A binder at this site has to handle a mixed surface, where strands and adjoining loops place glutamates and an arginine beside valines, tyrosines and a histidine. Covering the nonpolar parts risks stripping water from charges without giving them a partner. The target is an internalin-related protein from Odoribacter splanchnicus, and the binder is a 120-residue nanobody. All structures and effects on binding here are computed predictions, not measurements.

Target sequence: MFYYDCTVTLIDATKCPTTLVGFSDEEANKDGSKLNFNANGCIGLKSISLDVPINSINLSGCTSIAELQFYSACSLTTLDVSTCTALTVLECSGNKLTTLDISKCIVLEELHCSNNQFSETAMNNIYNALPNWTGKEAGYISISAPYGNYSIAENKNWRVVK

Starting nanobody: EVQLVESGGGLVKPGGSLRLSCAASGFDFLLSALAWFRQAPGKEREFVSAIRLKKLSRYADSVKGRFTISRDNAKNSLYLQMNSLRAEDTAVYYCAATEDLSDDDYYDYWGQGTLVTVSS

Predicted starting complex, target first:
Amino acid sequence: MFYYDCTVTLIDATKCPTTLVGFSDEEANKDGSKLNFNANGCIGLKSISLDVPINSINLSGCTSIAELQFYSACSLTTLDVSTCTALTVLECSGNKLTTLDISKCIVLEELHCSNNQFSETAMNNIYNALPNWTGKEAGYISISAPYGNYSIAENKNWRVVK
Amino acid sequence: EVQLVESGGGLVKPGGSLRLSCAASGFDFLLSALAWFRQAPGKEREFVSAIRLKKLSRYADSVKGRFTISRDNAKNSLYLQMNSLRAEDTAVYYCAATEDLSDDDYYDYWGQGTLVTVSS
């Protein structure tokens, strides 16, 4: 795995090999700079874990990503996972998201989205987009108020954790 | 009463593999965060890996790519698959759990530990 700039402004993962990369950055930017993370076209990238302030994330073409973890220091206001069709686990709790479109994440098994800025309507939209696991192993979703109508998730065999 | 019982420790050569198990009872296993910690002789206990709900997992940098945490909710069991073991992995490994998912750094329940020795 190669990264061109771990200092202040850019991690360029566009030359990632096919090997698994679990990237974790909790202390990289001591001067308060925000990370630009470009993984455009990283077809071998399977997981990302960040807990640092984020300016931008580009996951275009990252079709093998199975796990994403964006902890509260990321302070995300948006998150585009529309290309992450293999995503099974998403942790985005403690950010500042007002919407989250998981409609392309058709194999999602676990979603941690508590402590964001979702309205009840936004939460209902999330539940409506969850994969339907009826008759299969249950999915798990962690949420916080406002809860919305989480029976939508339960009717799809999702265990709701408040 | 809460119980966490580790097993699977032993002696292994460098480059080898071991699988640790932790049998849990007395708390809500499904809704708990579960973790492995380790303590080498003369050192402080350190984080190894954690898993929440189903499969959301976290790893210390020193074990990423070599260790895999998992859980079996039907058996109330936590596992740690350890591959490519090194001498510095020698430690007592502890299973830990908390029912408080709002605190990622604090664990209420601890096992007694299982010894892993990596030696030529």
């Amino acid at each position: 795995m190669f990264y061109y700039d771990c200092t202040v402004t850019l991690i360029d993962a566009t030359k990632c090999p096919t090997t698994l990369v679990g990237f974790s950055d909790e202390e990289a930017n001591k001067d308060g700079s925000k990370l630009n993370f470009n993984a455009n076209g990283c077809i071998g990238l399977k997981s990302i874990s960040l807990d640092v302030p984020i300016n931008s994330i580009n996951l275009s073409g990252c079709t093998s990503i199975a796990e994403l973890q964006f902890y509260s220091a990321c302070s995300l206001t948006t998150l585009d996972v529309s290309t992450c069709t293999a995503l099974t686990v998403l942790e985005c709790s403690g950010n500042k998201l007002t919407t989250l479109d998981i409609s392309k994440c058709i194999v999602l098994e676990e979603l941690h989205c508590s402590n964001n800025q979702f309205s009840e309507t936004a939460m209902n939209n999330i539940y409506n987009a969850l994969p339907n696991w009826t008759g299969k192993e249950a999915g798990y979703i962690s949420i916080s108020a406002p809860y919305g109508n989480y029976s939508i998730a339960e009717n799809k065999n999702w265990r709701v954790v408040k | 009463e809460v119980q966490l019982v580790e097993s699977g420790g032993g002696l292994v050569k460098p480059g080898g593999s071991l699988r640790l198990s932790c049998a849990a009872s007395g708390f809500d296993f499904l809704l708990s965060a579960l973790a492995w910690f380790r303590q080498a002789p003369g050192k402080e206990r350190e984080f190894v890996s954690a898993i929440r709900l189903k499969k959301l997992s976290r790893y210390a940098d020193s074990v990423k790519g070599r260790f895999t945490i998992s859980r079996d909710n039907a058996k109330n069991s936590l596992y740690l698959q350890m591959n490519s073991l090194r001498a510095e992995d020698t430690a007592v490994y502890y299973c830990a759990a908390t029912e408080d998912l709002s605190d990622d750094d604090y664990y209420d329940y601890w096992g007694q530990g299982t010894l892993v020795t990596v030696s030529s």

Numbering runs sequentially along each chain, with no antibody scheme. Initially, binder CDR2 residues L53 through R58 make most of the interface, while L30 and L31 in CDR1 rest against target Y140 and V161, respectively. Each trial is compared with the parent, meaning the best design up to that point.

## Trial 1: L30I, R52L, L56F

Bottom line on L30I, R52L and L56F: poorer predicted binding. In the parent, binder L30 lies against target Y140, R52 grazes target E91, E110 and H112, and L56 nestles among target Q69, V89, E91 and H112. The variant cannot be placed reliably, so its contacts are unknown. Phenylalanine may crowd the leucine's site, but any of the three mutations could be responsible.

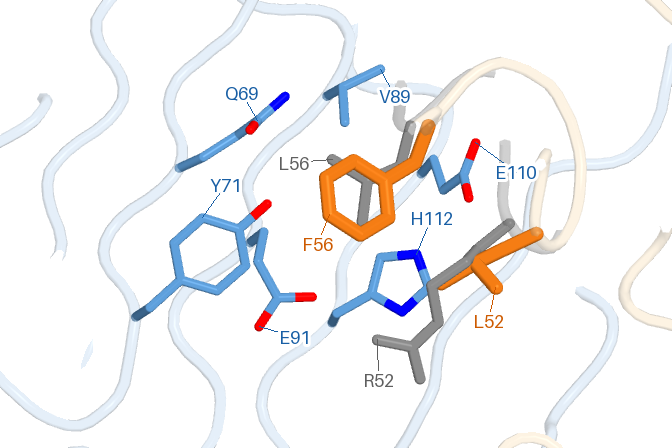
L56F and R52L near target Q69, V89, E91 and H112, with old side chains gray, new ones orange and target residues blue. Each close-up shows one of several predicted models, with close polar atoms joined by dashes; the description keeps to bonds found in a majority of the models.

## Trial 2: R52L, L56P

The R52L/L56P variant is predicted to bind far less strongly than the parent, and has no dependable pose. The backbone of binder L56 normally hydrogen-bonds to target E110. Proline lacks an amide hydrogen and restricts the backbone, which plausibly explains the large drop, although R52L may contribute.

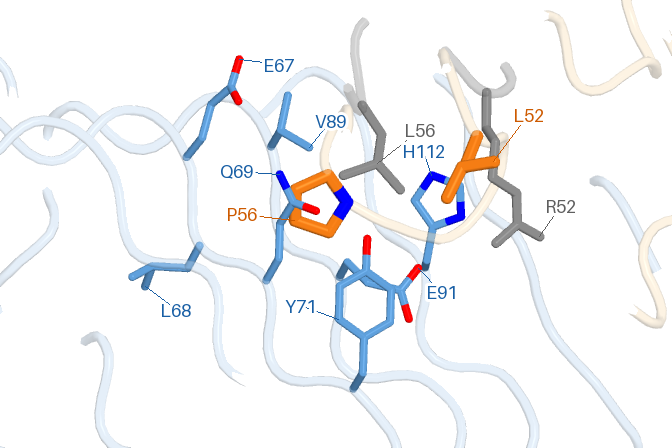
L56P and R52L overlaid on the parent's pose, near target Q69, V89, E91 and H112.

## Trial 3: K55L, R58H

Predicted binding verdict for K55L with R58H: worsened. Binder K55 forms a salt bridge with target E109, hydrogen-bonds to target T88 and leans on target V89, while binder R58 meets target Y71. Leucine can imitate lysine's hydrocarbon stem but not its charged tip. That is a likely cost, though the variant's placement is uncertain and R58H is not tested separately.

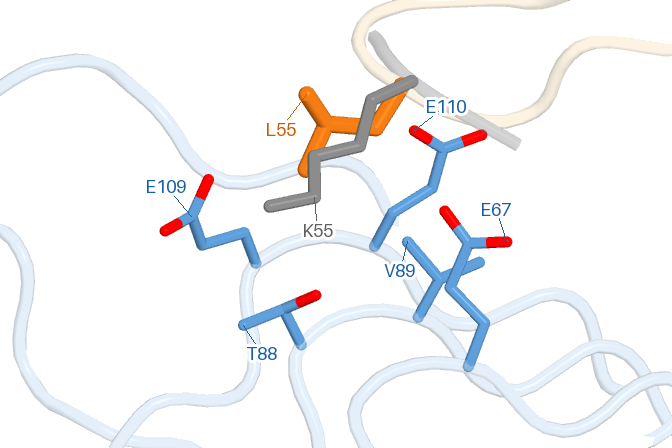
K55L beside target T88, V89, E109 and E110.

## Trial 4: S102D

So, S102D versus the parent: they are expected to bind about equally. Neither serine nor aspartate at this CDR3 position makes lasting contact with the target, so the added charge apparently has little to act on. The starting design remains the parent.

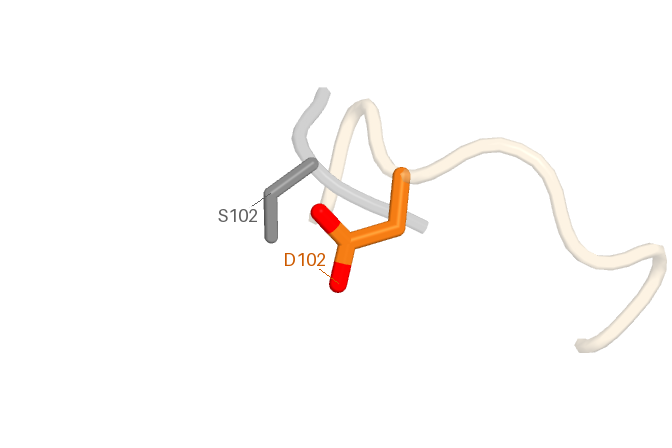
S102D, with no target residue close enough to draw.

## Trial 5: L30W, K54F

Judged against the parent, L30W with K54F confers diminished predicted binding. Binder K54 pairs with target E109 and E137, hydrogen-bonds to the backbone of target A138 and lies along target Y140. Phenylalanine cannot replace the charge pairing, and tryptophan adds bulk where binder L30 already meets that tyrosine. Either could hurt, and no trustworthy pose emerges to distinguish them.

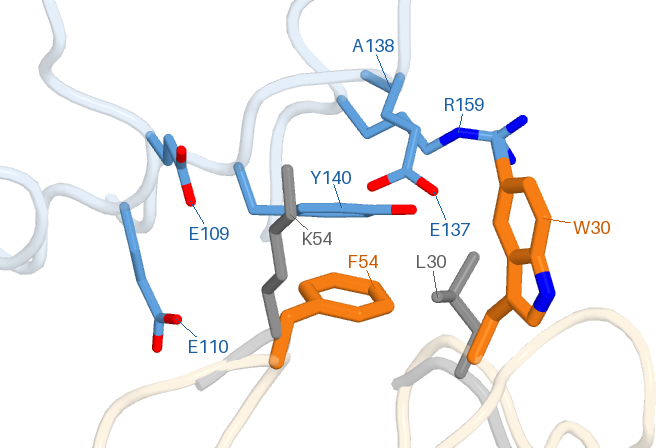
K54F and L30W near target E109, E137, A138 and Y140.

## Trial 6: L30G

The L30G mutation enhances predicted affinity, and this variant becomes the parent. Glycine gives up leucine's packing and only brushes target Y140 and R159, but its neighbors gain. Binder D28 forms a salt bridge with target R159, and binder L31 settles against the same arginine. In CDR2, L53 gains a backbone hydrogen bond to target E110 as S57 loses one to target Q69. A smaller, more flexible residue probably lets the loops seat more favorably.

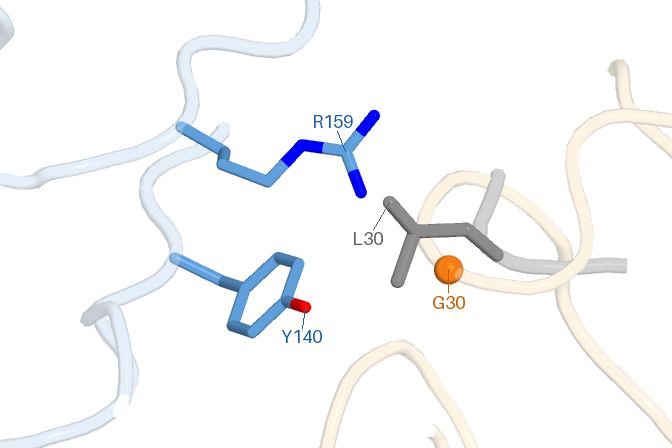
L30G next to target Y140 and R159.

## Trial 7: L31A, L56P, S57T

Bottom line on L31A, L56P and S57T: much poorer computed binding, with no reliable placement. In the parent, binder L31 contacts target Y140, R159 and V161, whereas S57 hardly reaches target Q69. Proline again threatens the backbone bond from binder position 56 to target E110. It is the natural suspect given trial 2, though neither trial isolates it.

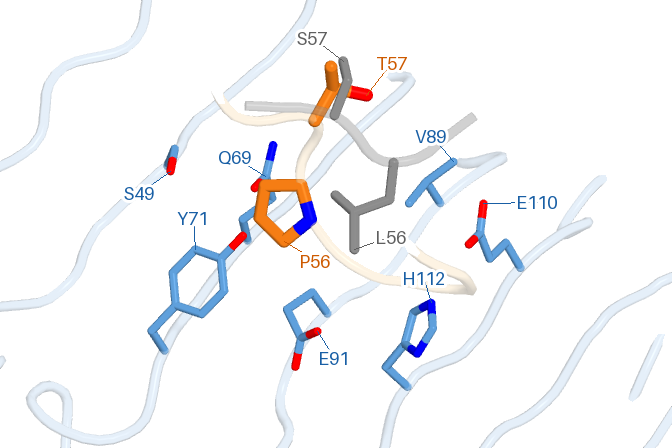
L56P and S57T overlaid on the parent's pose, near target Q69, V89, E91 and E110.

## Trial 8: R52I

The R52I variant is predicted to bind about as strongly as the parent, and is not kept. Isoleucine rests against target H112 as arginine does, while binder framework residue N73 loses a hydrogen bond to target Y140. Arginine makes no salt bridge in this parent, which may be why its charge is dispensable here.

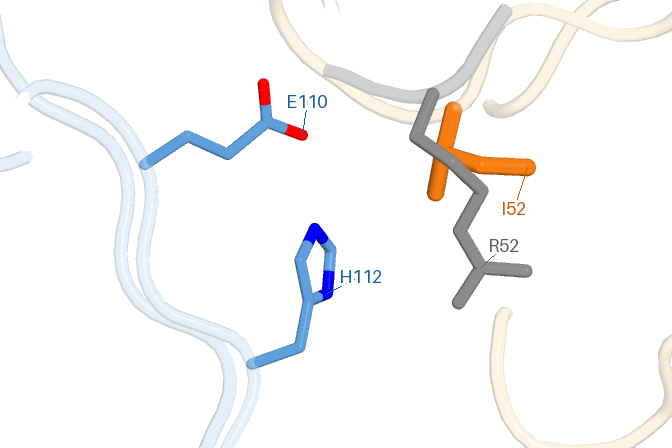
R52I beside target E110 and H112.

## Trial 9: L53Y, L56H

Predicted binding verdict for L53Y with L56H: greatly worsened. Binder L53 fits against target H112, Y140 and V161, and L56 covers the adjacent patch around target V89. Both bond to target E110 through their backbones. Rigid, more polar rings may fit these spots badly and disturb those bonds, but the variant's pose is too uncertain to confirm it.

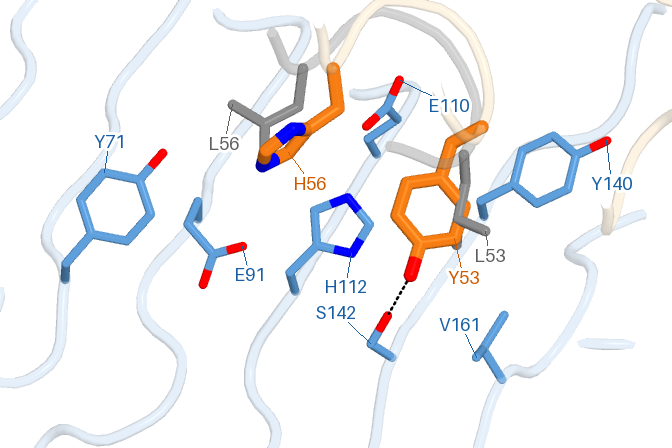
L53Y and L56H near target E91, E110, H112, Y140 and V161.

## Trial 10: L31A, A33R, D100Y

So, L31A/A33R/D100Y versus the parent: the variant is predicted to bind far tighter, and all three mutations carry forward. Binder A31 keeps contact with target V161 but lets go of target Y140 and R159. Positions 33 in CDR1 and 100 in CDR3 have no persistent target contact before or after.

Elsewhere, binder R52 gains a salt bridge to target E91, K54 gains packing against target E110, and N73 against target Y140, while L56 loses touch with target H112. Trimming position 31 might ease the approach, and the more positive net charge might suit the target's glutamates. The contacts do not reveal which mutation matters most.

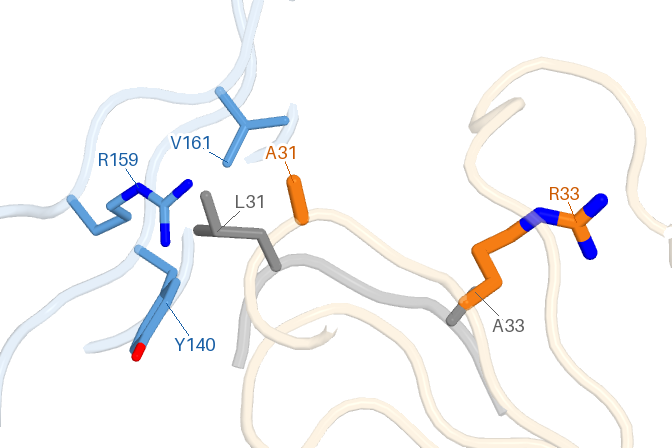
L31A and A33R with target Y140, R159 and V161.

## Trial 11: L53Q, L56H

Judged against the new parent, L53Q with L56H confers sharply diminished predicted binding and leaves the pose unresolved. The binder's leucines cover target H112, Y140 and V161 from position 53, and target Q69, V89 and E91 from position 56. Polar replacements probably cover these surfaces less well. Since trial 9 also contains L56H, histidine alone could account for both results.

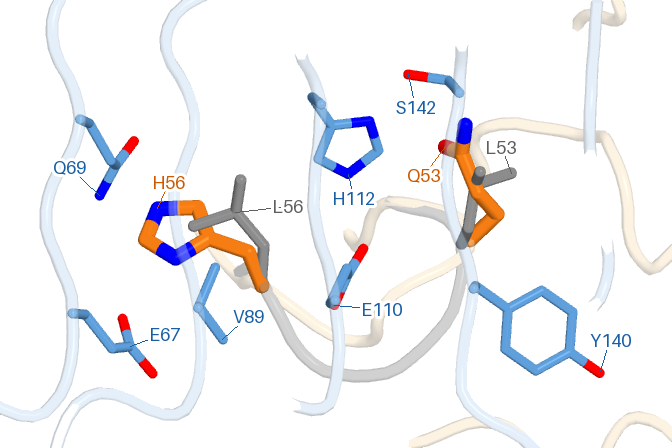
L56H and L53Q overlaid on the parent's pose, near target Q69, V89, H112 and Y140.

## Trial 12: R52N, L101V

Together, R52N and L101V greatly reduce predicted affinity. Binder R52 now pairs with target E91 as well as touching target H112, and L101 in CDR3 reaches target V161. Asparagine is neutral and both replacements are shorter, so lost charge and reach are reasonable guesses in the absence of a credible pose. Unlike in trial 8, position 52 has a salt bridge to lose.

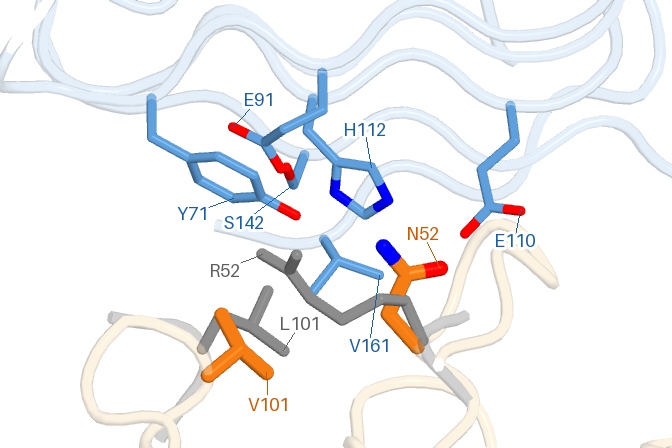
R52N and L101V overlaid on the parent's pose, near target E91, H112 and V161.

## Trial 13: G30L, L53I

Bottom line on G30L with L53I: far poorer predicted binding, and no settled pose. Binder G30 only skims target Y140, R159 and V161, and restoring leucine reverses the favorable mutation of trial 6. Isoleucine at 53 also branches right beside the backbone that bonds to target E110, so both mutations may contribute.

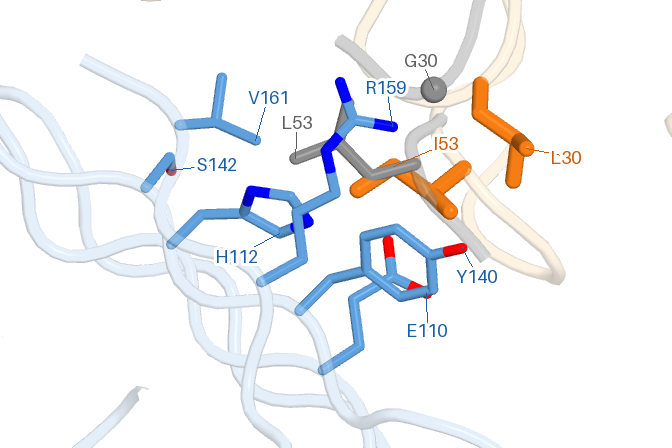
L53I and G30L near target E110, H112, Y140 and R159.

## Trial 14: D28L, G30A

The D28L/G30A variant is expected to bind much less strongly than the parent. The salt bridge from binder D28 to target R159 disappears, and leucine finds no stable contact in its place. Binder A30 just grazes target Y140, and N73 loses its packing against that ring. The missing charge pair is the simplest explanation, but losing glycine's flexibility could matter too.

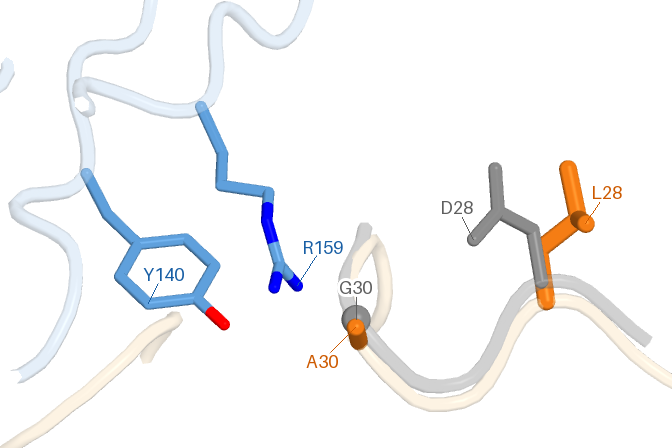
G30A and D28L beside target Y140 and R159.

## Trial 15: R52K, Y100D

Predicted binding verdict for R52K with Y100D: improved, making this the parent. Binder K52 keeps arginine's salt bridge to target E91 and its contact with target H112. Position 100 returns to aspartate, still without a regular partner. Packing is lost between binder N73 and target Y140, and between binder L101 and target V161, so the contacts do not explain the gain. Tyrosine at 100 is evidently unnecessary, at least alongside K52.

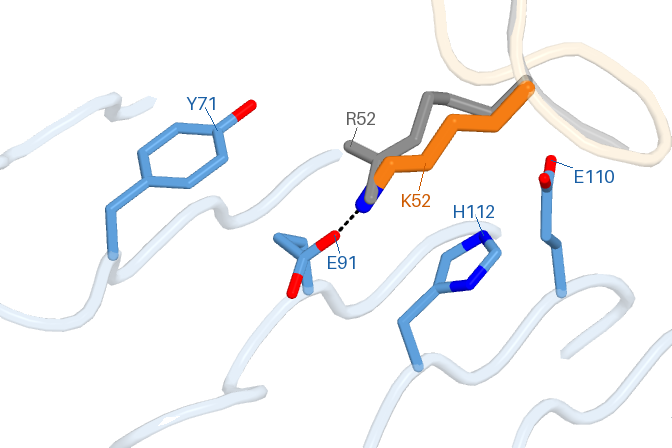
R52K among target Y71, E91, E110 and H112.

## Trial 16: L53F

So, L53F versus the parent: the variant's computed binding is far weaker. Phenylalanine retains contact with target H112, Y140 and V161 and adds packing against target E110 and S142, but the backbone hydrogen bond to E110 is gone. Binder A31 loses target V161, and N73 loses its hydrogen bond to target Y140. Binder K54 shifts its packing from target E110 to E137, and L56 regains target H112. The larger ring seems to nudge the interface out of register, at a cost the extra packing cannot repay.

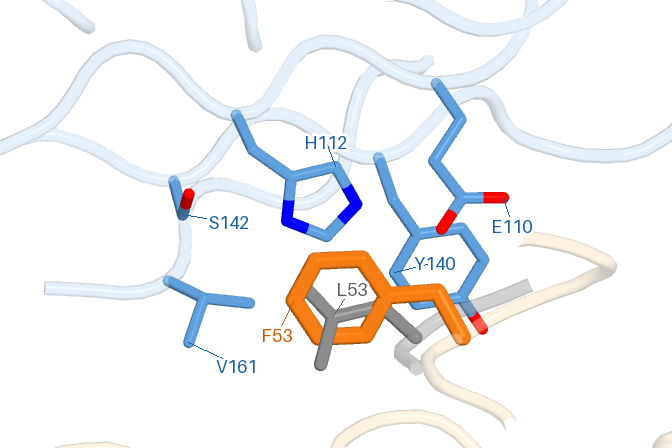
L53F among target E110, H112, Y140, S142 and V161.

## What the predictions favor

The top-ranked design is the trial 15 variant, carrying L30G, L31A, A33R and R52K. It is predicted to bind far better than the start, with a confidently modelled interface.

Final sequence: EVQLVESGGGLVKPGGSLRLSCAASGFDFGASRLAWFRQAPGKEREFVSAIKLKKLSRYADSVKGRFTISRDNAKNSLYLQMNSLRAEDTAVYYCAATEDLSDDDYYDYWGQGTLVTVSS

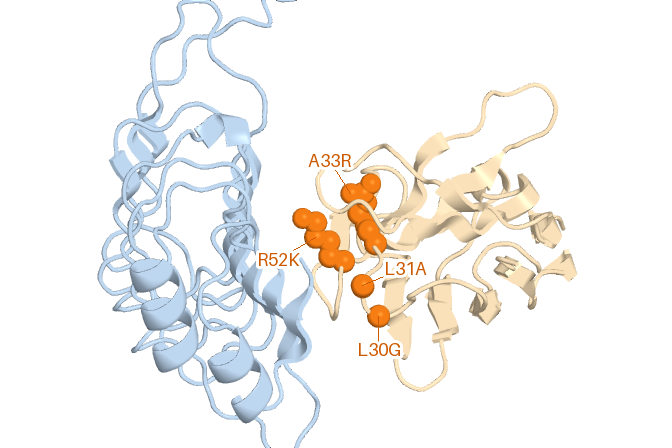
The whole final complex, with the target pale blue, the binder pale orange and side chains that differ from the start as orange spheres.

The predictions favor a CDR2 whose backbone, from 53 through 56, hydrogen-bonds to target E110, with positive side chains meeting the surrounding acids. Binder K52 pairs with target E91, and K54 and K55 with target E109. Leucine is the best residue tried at 53, against target H112, Y140 and V161, and at 56, against target Q69, V89 and E91.

In CDR1, they favor aspartate at 28 facing target R159 and glycine at 30. Alanine at 31 suffices to touch target V161, though its benefit cannot be separated from that of binder R33. Framework N73 adds a hydrogen bond to target Y140.

The clearest things to avoid are phenylalanine at 53 and leucine at 30, each supported by a single-mutation comparison. Combined mutations also argue against proline or aromatic rings at 56, polar replacements for the CDR2 leucines, and removing charges engaged in salt bridges. On this surface, predicted binding appears to depend more on backbone alignment and paired charges than on added hydrophobic bulk.